# An antibody against a Rhizobium HTH regulator

A proline at the start of a helix marked this site on the target, an HTH family transcriptional regulator from Rhizobium grahamii. The binder was an antibody Fv, numbered sequentially along each chain. All structures and binding outcomes here were computed, and none was measured.

Target: MIEQDIFRALADSTRRTIFEKLANGSMNATMLRQGMDISQPAMSQHLAVLRAAGLVREQKDGRFVNYEVDPGGLALIAQWLARYRAYWPARIDDLKVLLKDMDQ

Starting design: VH: QVQLVQSGAEVKKPGASVKVSCKASGYTFTDYYMNWVRQAPGQGLEWIGVIIPKNGGTWLDQKFKDRVTITVDKSTSTAYMELSSLRSEDTAVYYCARLDRHSYAFDYWGQGTLVTVSS VL: EIVLTQSPATLSLSPGERATLSCRASESVKLLKYNFLNWFQQKPGQPPKLLIHAASRLESGVPSRFSGSGSGTDFTLTISSLEPEDFAVYFCQQILGAPPTFGGGTKVEIK

The two are predicted to dock like this:
Amino acid sequence: MIEQDIFRALADSTRRTIFEKLANGSMNATMLRQGMDISQPAMSQHLAVLRAAGLVREQKDGRFVNYEVDPGGLALIAQWLARYRAYWPARIDDLKVLLKDMDQ
Amino acid sequence: QVQLVQSGAEVKKPGASVKVSCKASGYTFTDYYMNWVRQAPGQGLEWIGVIIPKNGGTWLDQKFKDRVTITVDKSTSTAYMELSSLRSEDTAVYYCARLDRHSYAFDYWGQGTLVTVSS
Amino acid sequence: EIVLTQSPATLSLSPGERATLSCRASESVKLLKYNFLNWFQQKPGQPPKLLIHAASRLESGVPSRFSGSGSGTDFTLTISSLEPEDFAVYFCQQILGAPPTFGGGTKVEIK
């Protein structure tokens, strides 16, 4: 399931940091490593996992490879959150009613 | 080449059910989401729901959730949409449409299945 | 639910003229730099055909006279010089919100 792969890829804190950096703009692997204490092979592995999950895609710029957020993965996250946002208000209201009854 | 071939037109009475099929070919069926969209005569397009063929998970528009069942048969690369308790306003052309997850767009559509509901 | 309002409902033009079709979303369909707004062409008796995804990305095989622009809530499909095969109904679609929704369509018809 595509959503499952997304959540597995983002369970790692390093991959969340990479994704957040790319949300602010495309960059190559060297730029991504700035401020992160990881090796180039480790960065390449993290990027491969993010690409396989559909969260990140490559953008060729001549000889160099830039990475950016994949719009498909972004849309899946947004729609998943939108589905549960409509659900959460109703569940919070149900919980409030239950808690009032317990105070009686 | 990607192709989505739907079952033939149906004429139904109010209260009946209809099951439309969509056979996919030319790609790995379980790698793409399959959507269902309908279009009443002279009207716009209305999304019904989506299925994830790999695991059978579905997400349905709330207005249809009590009357629509979307399923797949992975062995035949076929998606199905069943609409029950038919009303005259359910008269429409029903389309299956593949979602390309990278562009996030419906890139291939079936030819459509006309379902006519009349008394 | 995000409502897409297309205008005009009907656009009566001659071959060779420029067509400008509007799509307005009730709330933003932009996330980061990406606009989750697609355009489709539909001819009588045919399924919709994807023309543009991500507001401005032309699909393979679609003539370069088609272009898309706009961001956030306001989007435009432009046909720079109408050909006889371009007389059809055009729909916008957003696919960021839950559920995905379509505009009501703009019919481009021969004057």

At the start, CDR-L1 lay around target Pro71 and Leu74. CDR-H3 and CDR-L3 followed that helix through Ala75 and Gln79, while the other heavy-chain loops reached the target's N-terminus.

## 1. Light-chain L96V

The first swap was light-chain L96V, and the predicted outcome for binding was an improvement. In CDR-L3, leucine had rested against target Ala78, whereas the shorter valine only grazed Ala78 and Gln79. These contacts did not explain the gain. The variant became the running best.

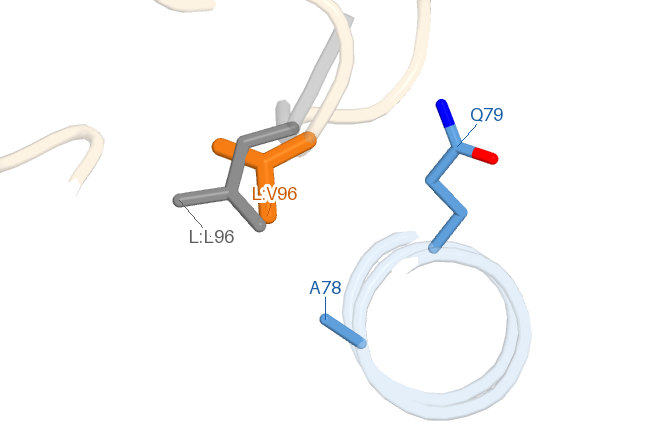
Light-chain L96V, with the old side chain gray, the new one orange, and target Ala78 and Gln79 blue. The close-ups each come from a single predicted structure, whose polar contacts are dashed; the text follows the consensus of the predictions, so the two can differ.

## 2. Light-chain A98I

When light-chain A98I was introduced, predicted binding was greatly weakened. This CDR-L3 alanine had sat against target Ala82 and Arg83. The variant could not be placed reliably, perhaps because a branched side chain needed more room than the helix allowed. Alanine stayed.

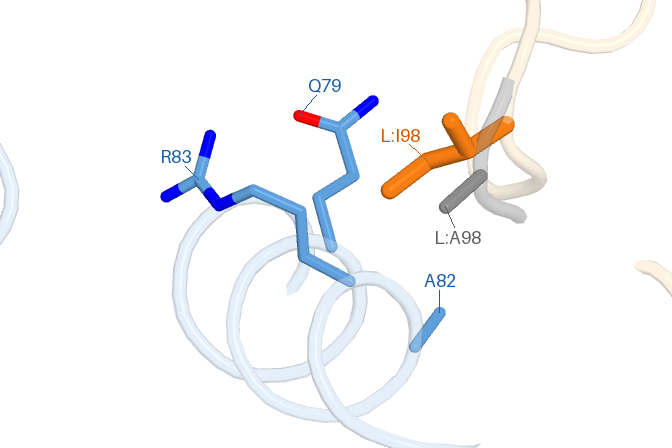
Light-chain A98I beside target Gln79, Ala82 and Arg83.

## 3. Light-chain F36Y

Carrying light-chain F36Y, the binder was expected to attach much more firmly. The CDR-L1 phenylalanine had touched target Pro71, Leu74 and Ala75. Tyrosine gave up Leu74, kept the others and hydrogen-bonded to the Pro71 backbone. Its hydroxyl probably anchored a ring that already fitted. This became the running best.

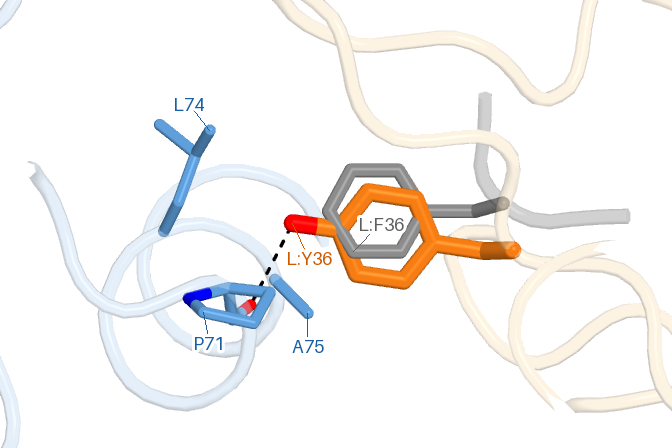
Light-chain F36Y beside target Pro71, Leu74 and Ala75.

## 4. Light-chain K33D

The next swap, light-chain K33D, brought a predicted decline in binding. The CDR-L1 lysine had formed a salt bridge with target Glu68. Aspartate, plausibly repelled by that acid, found no lasting partner. Light-chain Tyr34 also lost its hydrogen bond to target Val69 and its contact with Leu74, while light-chain Arg57 came near the target's like-charged Arg57. Lysine was retained.

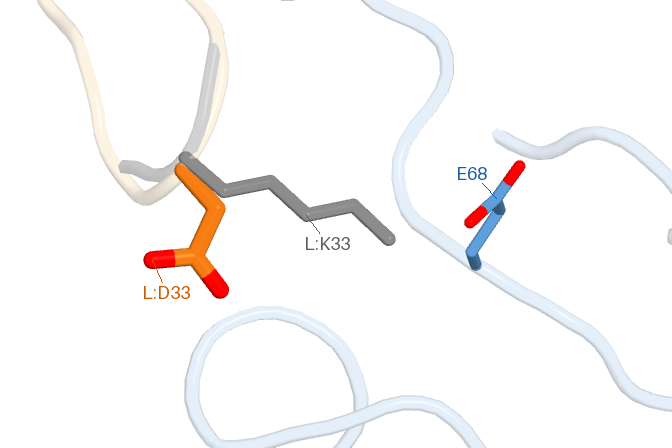
Light-chain K33D beside target Glu68.

## 5. Heavy-chain Y104F

Introducing heavy-chain Y104F left modelled binding essentially unchanged. Either CDR-H3 ring covered target Gly72, Ala75, Leu76 and Gln79, but phenylalanine lacked the hydrogen bond to Gln79. Elsewhere, heavy-chain His102 released target Asp70, and heavy-chain Tyr33 met target Ile2. The ring seemed to matter more than its hydroxyl here. The running best kept tyrosine.

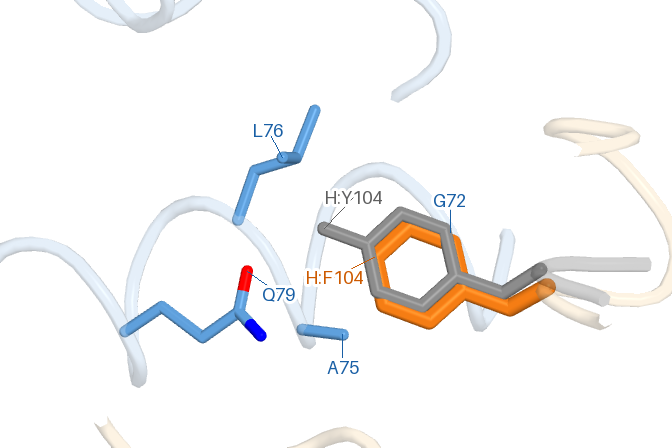
Heavy-chain Y104F beside target Gly72, Ala75, Leu76 and Gln79.

## 6. Light-chain Y36L

With light-chain Y36L, the binder was predicted to hold far less firmly. Leucine still reached target Ala75 but lost both the packing and the hydrogen bond at Pro71. New contacts elsewhere, including a salt bridge from light-chain Arg57 to target Glu68, apparently could not replace the hydroxyl-bearing ring. The swap was dropped.

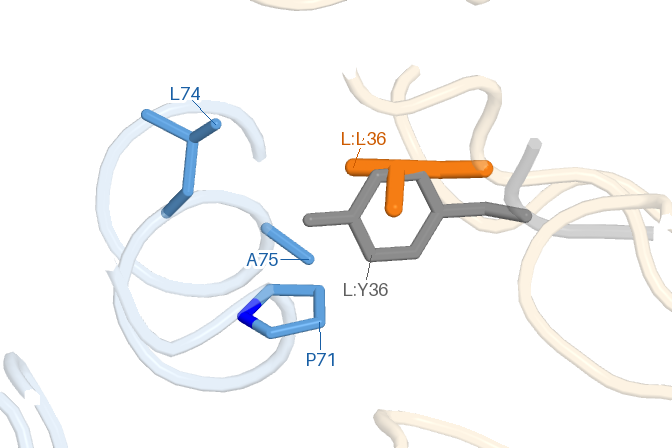
Light-chain Y36L beside target Pro71, Leu74 and Ala75.

## 7. Light-chain G97F

Light-chain G97F was made, and the computed outcome was a steep decline in binding. The backbone of this CDR-L3 glycine had hydrogen-bonded to target Gln79. No trustworthy complex emerged with phenylalanine, which may have crowded the helix or distorted the loop. Glycine remained.

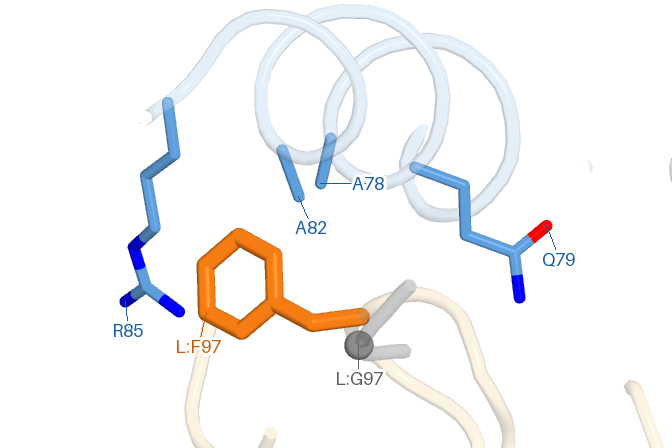
Light-chain G97F beside target Ala78, Gln79, Ala82 and Arg85.

## 8. Light-chain Y36W

When light-chain Y36W was introduced, predicted binding fell sharply. Tryptophan lacked the hydroxyl that suited the target Pro71 backbone, and its larger ring may not have fitted beside Ala75. The binder's placement was too uncertain to confirm this. Tyrosine stayed.

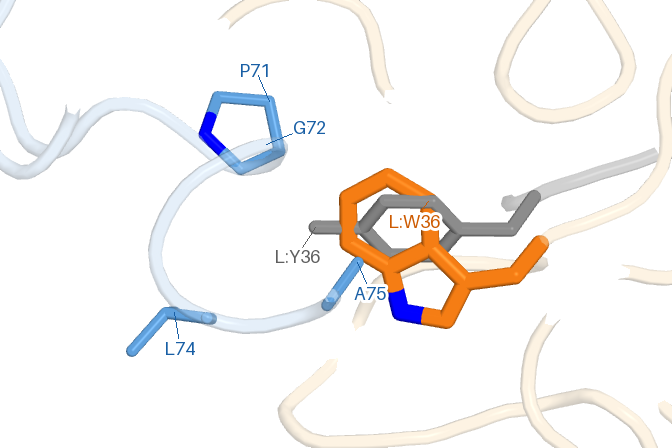
Light-chain Y36W beside target Pro71, Gly72, Leu74 and Ala75.

## 9. Light-chain K33Y

Carrying light-chain K33Y, the binder was expected to attach less firmly. Tyrosine traded the salt bridge with target Glu68 for a hydrogen bond to the target Leu22 backbone. Light-chain Tyr34 slipped off target Leu74, and heavy-chain contacts shifted along the target's N-terminus. Together with K33D, this suggested that the positive charge mattered. Lysine was kept.

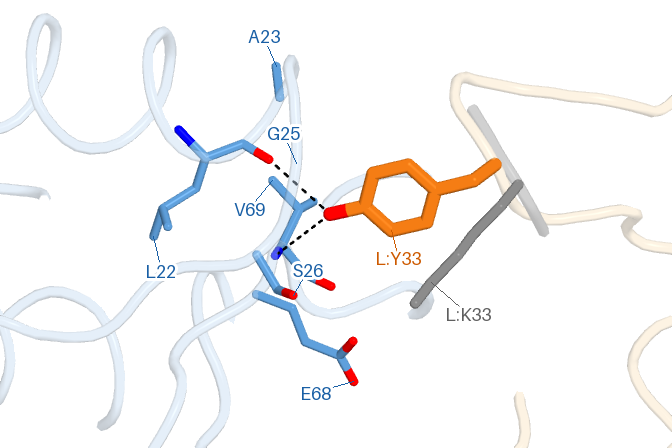
Light-chain K33Y beside target Leu22, Ala23, Glu68 and Val69.

## 10. Heavy-chain I52Y

The swap heavy-chain I52Y gave a predicted improvement in binding. In CDR-H2, tyrosine preserved isoleucine's contact with target Ile2 and added a hydrogen bond to Asp5. Heavy-chain Lys54 gained a salt bridge to that same aspartate, and heavy-chain Tyr33 packed against Ile2 and bonded to its backbone. A longer side chain with a polar tip seemed to suit this partly greasy, partly acidic patch. The variant became the running best.

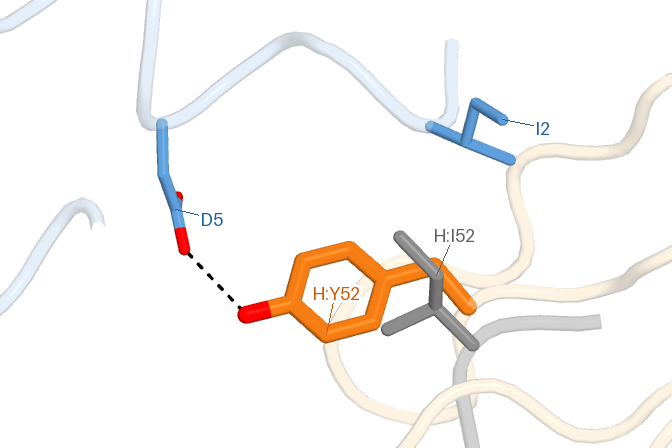
Heavy-chain I52Y beside target Ile2 and Asp5.

## 11. Light-chain Y34V

When light-chain Y34V was introduced, modelled binding was weakened. The CDR-L1 tyrosine had spanned target Val69, Pro71 and Leu74 and hydrogen-bonded to the Val69 backbone. Valine, presumably too short, reached only Pro71, and the salt bridge from light-chain Lys33 to target Glu68 disappeared too. The swap was discarded.

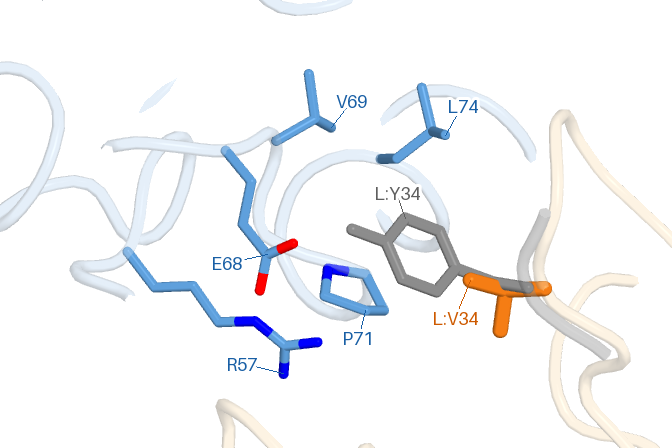
Light-chain Y34V beside target Glu68, Val69, Pro71 and Leu74.

## 12. Light-chain V96L

With light-chain V96L, the binder was predicted to attach about as firmly. The restored leucine brushed target Ala75 as well as Ala78 and Gln79, which valine had also touched lightly. Valine's earlier advantage did not reappear, so it may have depended on the surrounding design. The running best kept valine.

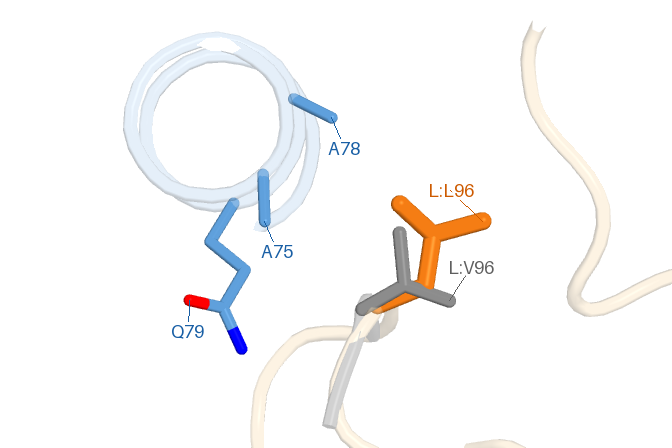
Light-chain V96L beside target Ala75, Ala78 and Gln79.

## 13. Heavy-chain H102R

Heavy-chain H102R was made, with essentially no change in computed binding. The CDR-H3 histidine had leaned on target Asp70 and hydrogen-bonded to it, whereas arginine merely skimmed target Arg57. As with Y104F, the Asp70 contact appeared dispensable. Histidine stayed.

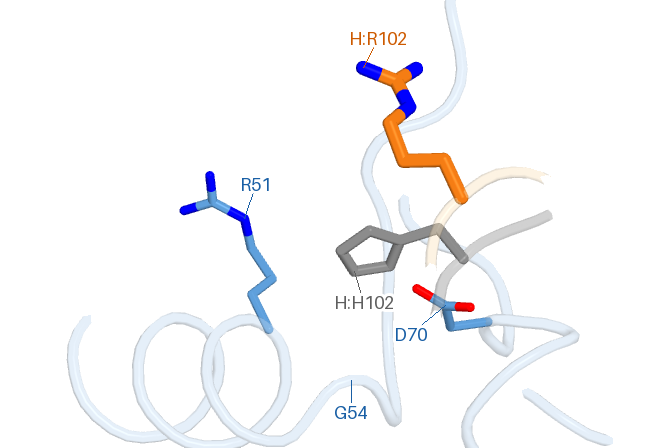
Heavy-chain H102R beside target Arg51, Gly54 and Asp70.

## 14. Heavy-chain R101N

Introducing heavy-chain R101N weakened predicted binding. From CDR-H3, arginine had hydrogen-bonded to the backbone of target Ala52. Asparagine probably lacked the reach, and made only glancing contact with target Asp70 and Gly72. The bond between heavy-chain Tyr52 and target Asp5 was also lost. Arginine was retained.

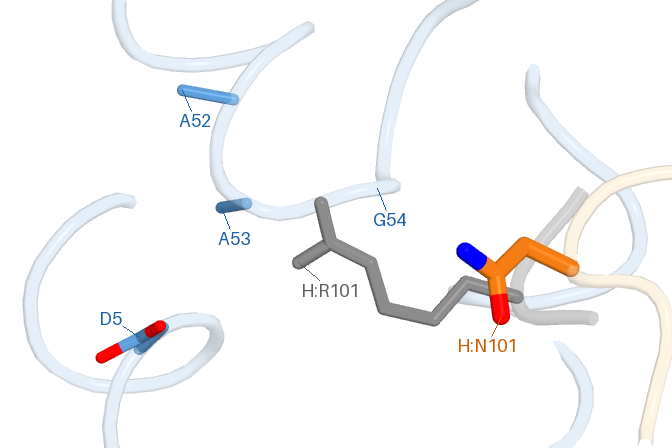
Heavy-chain R101N beside target Asp5, Ala52, Ala53 and Gly54.

## 15. Light-chain Y36R

Carrying light-chain Y36R, the binder was expected to attach far less firmly. No dependable arrangement was found, but a flexible, charged side chain was probably a poor substitute for a ring lying on nonpolar target Pro71 and Ala75. The swap was rejected.

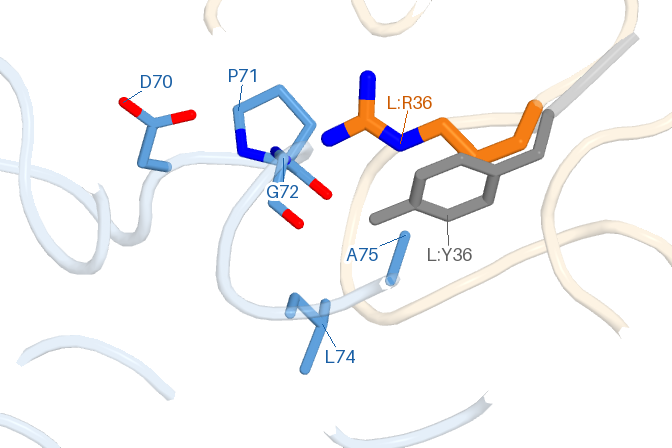
Light-chain Y36R laid onto the earlier design's pose, beside target Asp70, Pro71, Leu74 and Ala75.

## What this target wanted

The overall best was variant 10, combining light-chain L96V + F36Y with heavy-chain I52Y. Its interface was confidently modelled, and its predicted binding was far better than the starting design's.

Final design: VH: QVQLVQSGAEVKKPGASVKVSCKASGYTFTDYYMNWVRQAPGQGLEWIGVIYPKNGGTWLDQKFKDRVTITVDKSTSTAYMELSSLRSEDTAVYYCARLDRHSYAFDYWGQGTLVTVSS VL: EIVLTQSPATLSLSPGERATLSCRASESVKLLKYNYLNWFQQKPGQPPKLLIHAASRLESGVPSRFSGSGSGTDFTLTISSLEPEDFAVYFCQQIVGAPPTFGGGTKVEIK

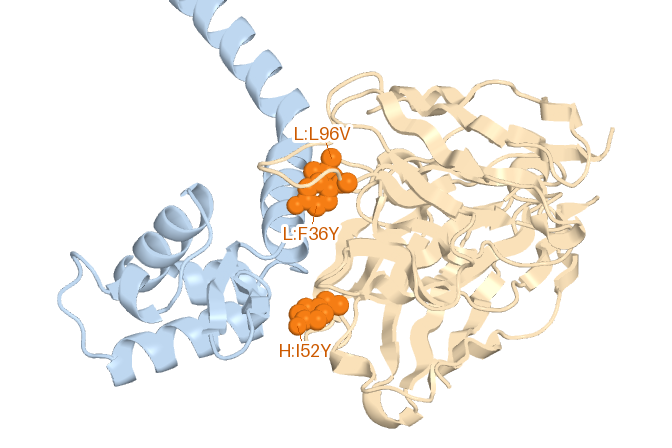
The final complex, with the target pale blue, the binder pale orange, and side chains changed from the start as orange spheres.

Above all, the predictions favored tyrosine at light-chain 36, where it packed against target Pro71 and bonded to its backbone. Tyrosines at light-chain 34 and heavy-chain 52 likewise combined packing with hydrogen bonds, to target Val69 and Asp5 respectively. Long, basic side chains were preferred at light-chain 33, facing target Glu68, and heavy-chain 101, reaching target Ala52.

Heavy-chain 104 accepted tyrosine or phenylalanine, heavy-chain 102 histidine or arginine, and light-chain 96, in the final background, valine or leucine. The predictions argued against bulk at light-chain Gly97 and Ala98, against shortening light-chain Tyr34 or removing the positive charge of light-chain Lys33, and against every tested replacement for light-chain Tyr36.